Designing a helical minibinder against a bacterial WhiB family regulator

The site on this bacterial WhiB family transcriptional regulator mixes greasy and aromatic side chains with glutamates and a loop whose backbone is open to hydrogen bonding. A binder has to cover the nonpolar surface while giving the neighbouring polar groups something in exchange for the water they lose. All the structures and binding effects described here were computed, and it would take experiments to confirm them.

The target sequence: MAKLEALGLDKPTNGWESHAVCAQTDPEVFFPKKGGSTRKSKNICLSCPVQKDCLANALIHNYEHGILGGKSAGERRALNRKAKDIIAKKTDGPI

The starting minibinder, 83 residues long: SREIERALRKFRRFLRAIRGLSPAEARRRFAEFVGGEPFSPRVRRELRRALARYLRQVKRSPSLAGWIYIRTTHEFARGVAQN

Modelled complex:
């Protein structure tokens, strides 16, 4: 996947979801109110053994809400823009 | 969009309300939920698909219910945005 490659991320490992900490927590923690704190959800993701798999999955599927893989929706949008820019520069073509 | 954000918020509330209910009761509650809201045909179609996946997946893997809730919510939002 060109997007993941541009960001230095591997494809999610098959079955990664069974190791996700969010399977054991209140899922509403990952949908903070607009303007609300993301600290609790991000701290939970930092302890998750599949944090990078979760982030890669969210980027592949273009999930645009909530906290996934320790990143807010805004942070994931920024990563998508970064990946797009990296890919565009590699093609050395029109922007 | 405003429609997607509103639908997302209401769908999450609905999913919390059906936690622990049988599939039959969840589907009855869903009919009331969509009937009481001015959702577009596109949003209603995606809600039906999302509920079907949610109920099937939770039955298959109850220990992953938290992740399935999260995934279902995101897949609904993506389906509406892409269609």

The starting design presented helices 1 and 4 to the target. From helix 4, Trp67, Tyr69, Ile70 and Thr73 covered a largely nonpolar patch that included the target's Trp16, Cys22, Pro27, Phe30 and Phe31, and the binder's Arg71 paired with target Glu17. Further along, His74, Glu75 and Arg78 met the target segment from His61 to Leu68. Helix 1 placed Leu8 against target His65, and Arg12 and Arg16 against target Glu28. Each variant carried one or two swaps in the binder and was compared with the reference, the best design up to that point.

The pair I70W and A77Y, both in helix 4, was predicted to be strongly deleterious. Ile70 had sat among the target's Cys22, Pro27, Phe30 and Phe31, while Ala77 only grazed target His65. The variant could not be placed reliably on the target, so there were no new contacts to read. An indole may be too large for the space that isoleucine filled, but tyrosine added bulk too, and neither swap could be blamed separately.

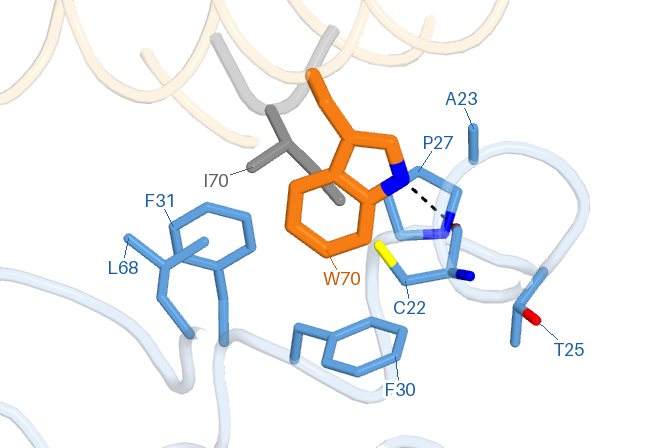
The I70W swap near target Cys22, Pro27, Phe30 and Phe31, with the old side chain in gray, the new one in orange and target residues in blue. Each close-up shows one of several predicted models, with close polar atoms joined by dashes; the discussion ignores those that don't recur across predictions.

L8R, in helix 1, scored below the reference. Leucine had rested against target His65. Arginine kept that contact and added a hydrogen bond to it, and the binder's Arg19 gained a salt bridge to target Asp26. The added contacts did not explain the decline, though the cost of partly burying a charge where a hydrocarbon had been is one possibility.

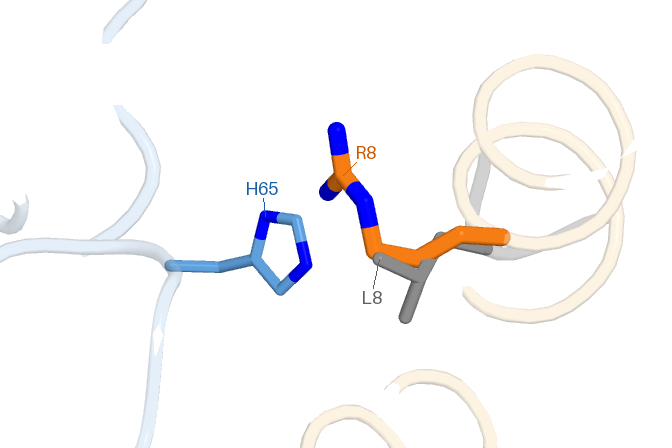
The L8R swap beside target His65.

With R12S, also in helix 1, the design was predicted to bind far worse. Arg12 had done double duty, forming a salt bridge with target Glu28 and lying against target Phe31. Serine has neither the charge nor the reach for this, and no dependable binding arrangement emerged. The starting design remained the reference.

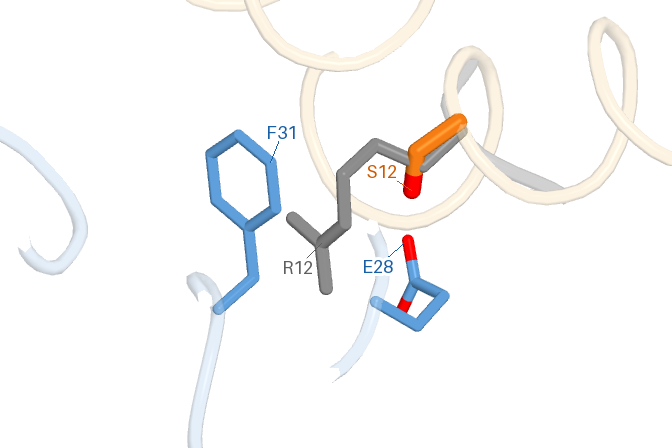
The R12S swap near target Glu28 and Phe31, with the variant laid onto the earlier design's pose.

Together, I4L and A81R were predicted to be beneficial. At position 4 in helix 1, leucine merely brushed target His65, as isoleucine had. Near the end of helix 4, Ala81 had made no lasting contact, whereas arginine lay along target Glu64, formed a salt bridge with it and hydrogen-bonded to the backbone of target Asn62. That makes the arginine the likelier source of the gain, although the swaps were not tested apart. Both were carried forward in the new reference.

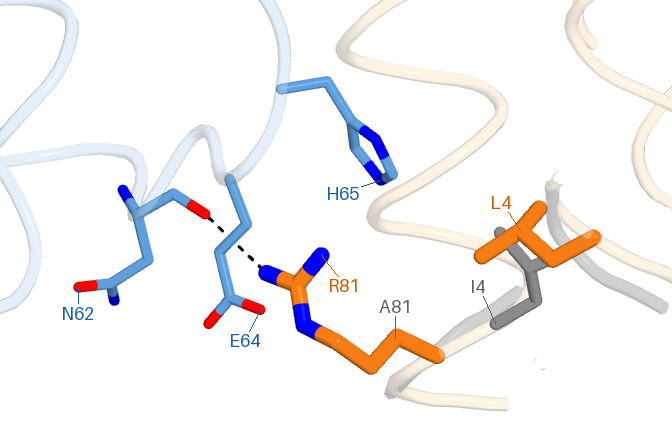
The A81R and I4L swaps, with target Asn62, Glu64 and His65.

H74Q, in helix 4, was superior by the score. Histidine had touched the target's Phe31, Tyr63, His65 and Leu68. Glutamine gave up Phe31, kept the others and added hydrogen bonds to the backbone of target Glu64 and His65. A flexible side chain ending in an amide can both donate and accept, which suits an exposed stretch of main chain. The new bonds apparently outweighed the lost packing, which included the contact between binder Trp67 and target Leu68. Gln74 joined the reference.

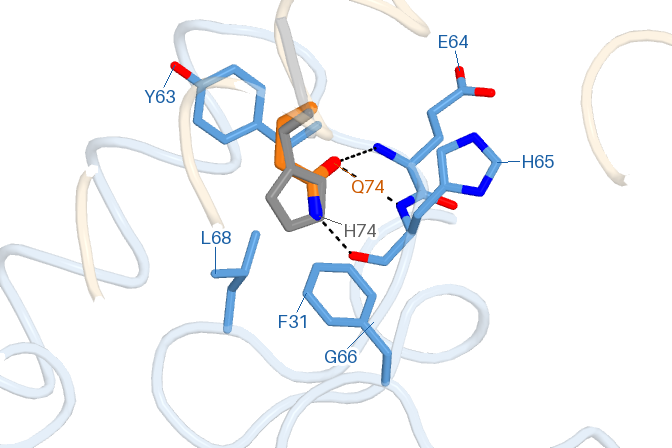
The H74Q swap among target Phe31, Tyr63, Glu64, His65 and Leu68.

Next door, T73V scored above that reference. Threonine and valine both leaned on target Phe31, and they have nearly the same shape, with a methyl in valine replacing the hydroxyl. An aromatic ring is a poor substitute for the water around a hydroxyl, so the gain plausibly came from making the same contact wholly nonpolar. Val73 was kept.

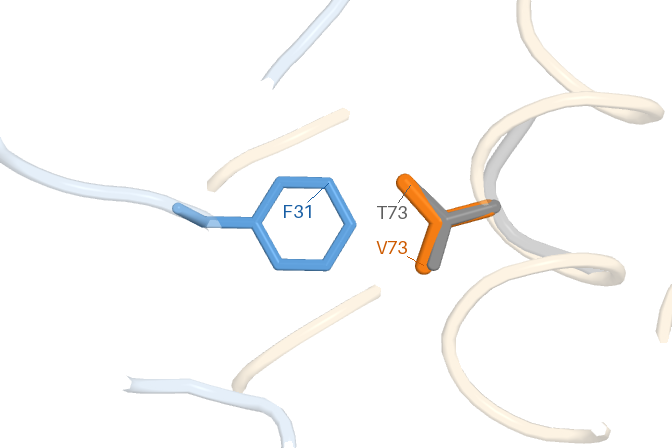
The T73V swap against target Phe31.

The variant combining G66Y and R81H, both in helix 4, was far inferior by the score. Gly66 had skimmed the target's Cys22, Ala23, Thr25 and Pro27, and tyrosine made fuller contact with Cys22, Ala23 and Pro27. Histidine at 81, however, kept none of the arginine's interactions with target Asn62 and Glu64.

The rest of the interface shifted as well. Binder Arg16 picked up target Pro27, and binder Trp67 gained target Ala20 and a hydrogen bond to the Glu17 backbone. Meanwhile binder Ser63 lost its backbone hydrogen bond to target Gln24, and binder Tyr69 stopped lying against target Glu28 and Phe31. The new ring may have nudged the helix out of place, but its effect could not be separated from the loss of Arg81.

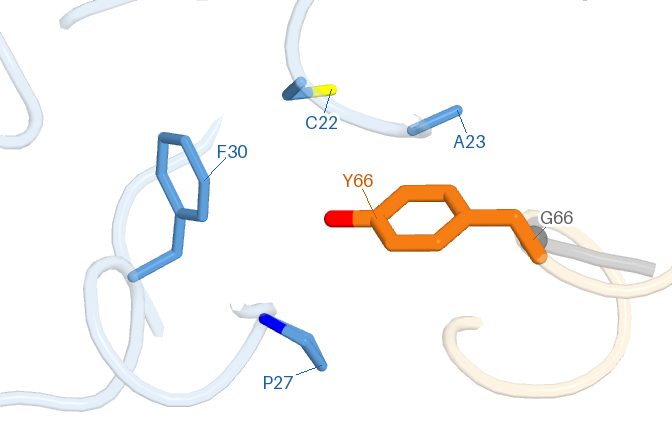
The G66Y swap near target Cys22, Ala23, Pro27 and Phe30, with the old binder laid onto the new pose.

L8P with R78Q was predicted to bind worse. Proline, which tends to disrupt a helix, lost the contact with target His65. In helix 4, Arg78 had lain against target His61 and hydrogen-bonded to its backbone. Glutamine bonded to the backbone of both His61 and Asn62 and rested on target Tyr63 instead. Nearby, binder Glu75 lost its hold on Tyr63 and binder Gln74 lost target Leu68. In helix 1, Arg12 settled against target Glu28 and Arg19 paired with target Asp26. Either swap, or both, could have caused the decline.

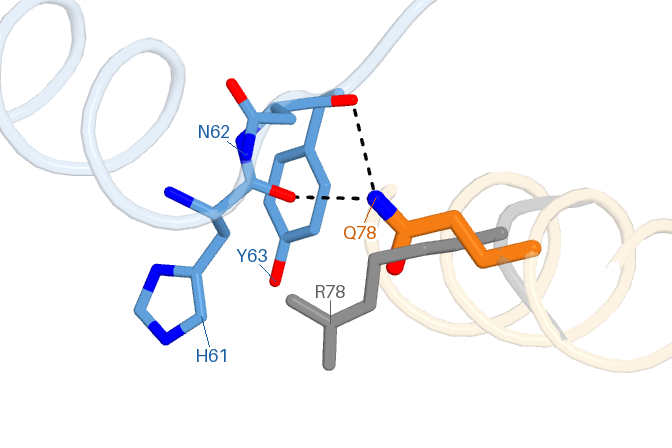
The R78Q swap beside target His61, Asn62 and Tyr63.

L8I was predicted to be neutral, and the reference kept its leucine. Isoleucine met target His65 just as leucine had. Taken with the arginine result, this suggested that position 8 suits an aliphatic side chain without being particular about its branching.

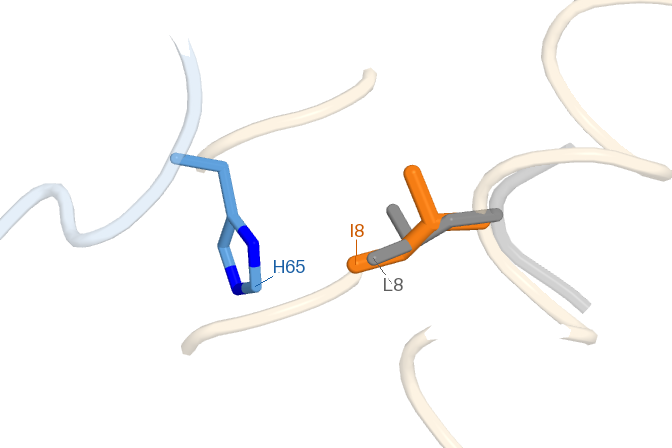
The L8I swap beside target His65.

R16A, in helix 1, scored about level with the reference and was not adopted. Alanine gave up both the salt bridge and the close contact with target Glu28, while binder Arg19 gained a salt bridge to target Asp26. That pairing may have compensated, or Arg12 may have been partner enough for Glu28. Arg16 evidently mattered much less than Arg12, despite sharing the same glutamate.

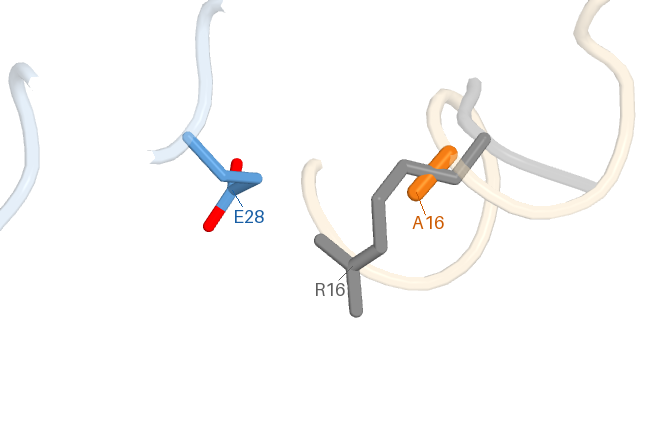
The R16A swap near target Glu28.

For V73I, predicted binding was essentially unchanged. Isoleucine rested on target Phe31 as valine had, and its extra carbon found no new partner. Nonpolar character seemed to count for more than size here, and valine stayed.

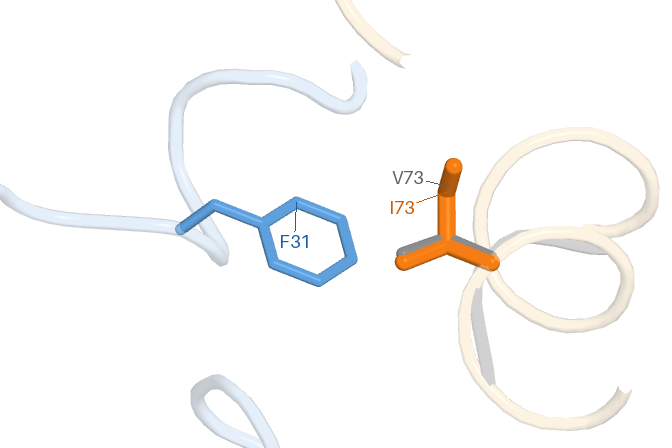
The V73I swap against target Phe31.

A65G, in helix 4, was also predicted to be neutral. Alanine and glycine each made only glancing contact with target Ala23, so the methyl group appeared to contribute little to the interface. The reference retained Ala65.

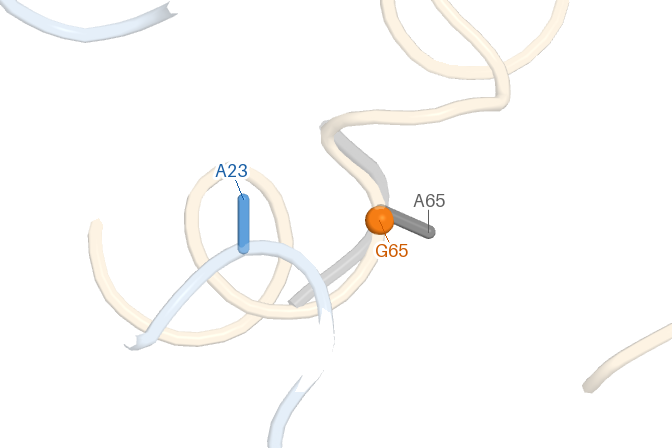
The A65G swap near target Ala23.

R12M was inferior by the score. Methionine preserved the contact with target Phe31 but could not form the salt bridge to target Glu28, and the backbone hydrogen bond from binder Ser63 to target Gln24 disappeared too. The setback was smaller than serine's had been on the earlier reference. This fits the idea that both the long side chain and the charge of Arg12 contribute, with methionine supplying only the former.

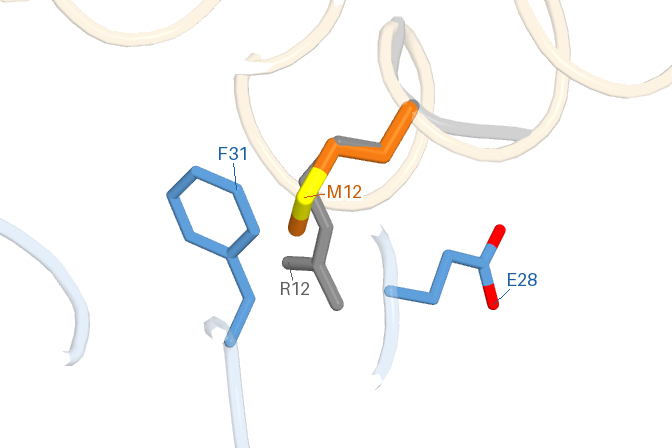
The R12M swap near target Glu28 and Phe31.

R78E was predicted to be deleterious. Glutamate cannot donate a hydrogen bond as arginine does, and it lost the bond to the backbone of target His61, keeping only a faint contact with that residue. Binder Glu75 again lost target Tyr63 and binder Gln74 lost target Leu68, although binder Arg81 gained a hydrogen bond to target His65. Repulsion from Glu75, about one helical turn away, may have added to the disturbance.

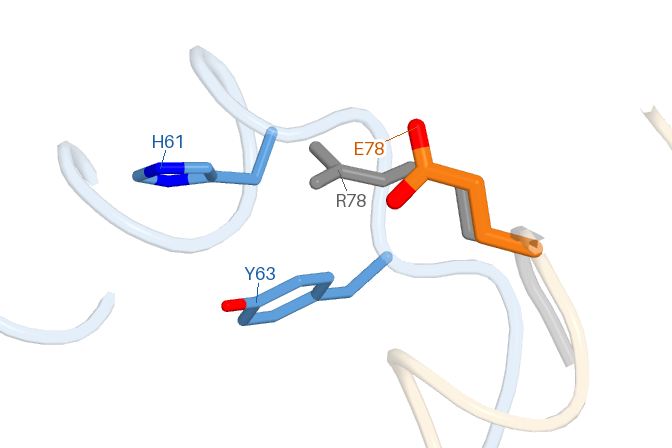
The R78E swap near target His61 and Tyr63.

R78K scored on a par with the reference, which kept its arginine. Lysine lay less closely against target His61 but preserved the hydrogen bond to its backbone, and the neighbouring contacts survived. Both variants that removed the positive charge here had lost the contact between binder Glu75 and target Tyr63, so a long cationic donor may also help to position that glutamate.

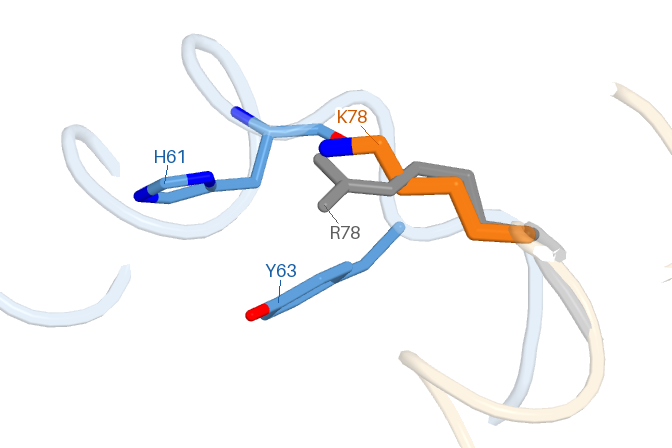
The R78K swap near target His61 and Tyr63.

Q74Y paired with R81F scored far below the reference. Gln74 had hydrogen-bonded to the backbone of target Glu64 and His65, while Arg81 had engaged the Asn62 backbone and the Glu64 carboxylate. With aromatic rings at both positions, the modelled complex was too uncertain to interpret. Losing these polar links to the same loop is a reasonable explanation, as is crowding, but the damage could not be divided between the swaps.

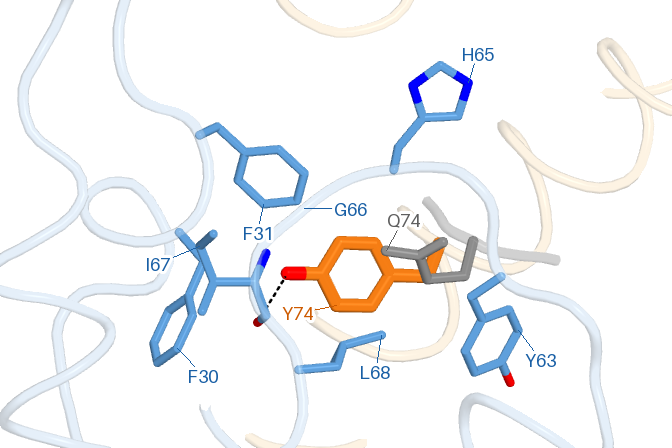
The Q74Y swap among target Phe30, Phe31, Tyr63, His65 and Leu68.

The best design overall was the reference carrying I4L, T73V, H74Q and A81R. It scored far above the starting design, and its interface was predicted with confidence.

Its sequence: SRELERALRKFRRFLRAIRGLSPAEARRRFAEFVGGEPFSPRVRRELRRALARYLRQVKRSPSLAGWIYIRTVQEFARGVRQN

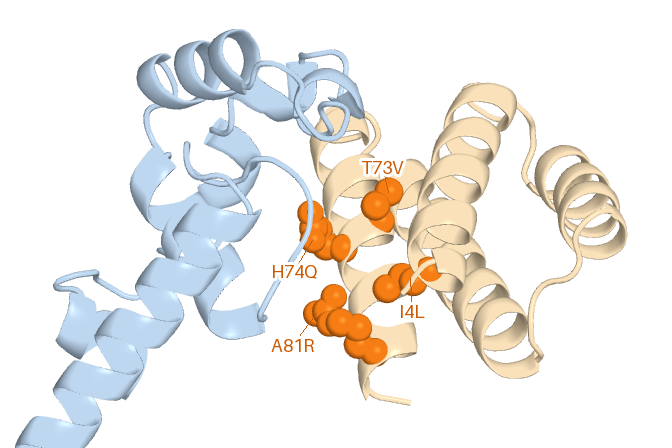
The whole final complex, with the target in pale blue, the binder in pale orange and the side chains that differ from the start as orange spheres.

The predictions favor a binder that meets each part of this site with matching chemistry. Over the target's nonpolar patch, the best design kept Trp67, Tyr69 and Ile70, though their individual contributions were not isolated, with Arg71 paired to target Glu17 alongside. Position 73 did best with valine or isoleucine against target Phe31, and position 8 with leucine or isoleucine against target His65. Position 12 called for arginine, reaching both Glu28 and Phe31 of the target, whereas Arg16 and the methyl of Ala65 were dispensable.

Along the target's His61 to His65 stretch, the predictions favor side chains that hydrogen-bond to the backbone: glutamine at 74, arginine or lysine at 78, and probably arginine at 81, which also pairs with target Glu64. They argue against a short or uncharged residue at 12, arginine at 8 and glutamate at 78. Proline in helix 1 and new aromatic rings along helix 4 also deserve caution, although each was tried only alongside another swap.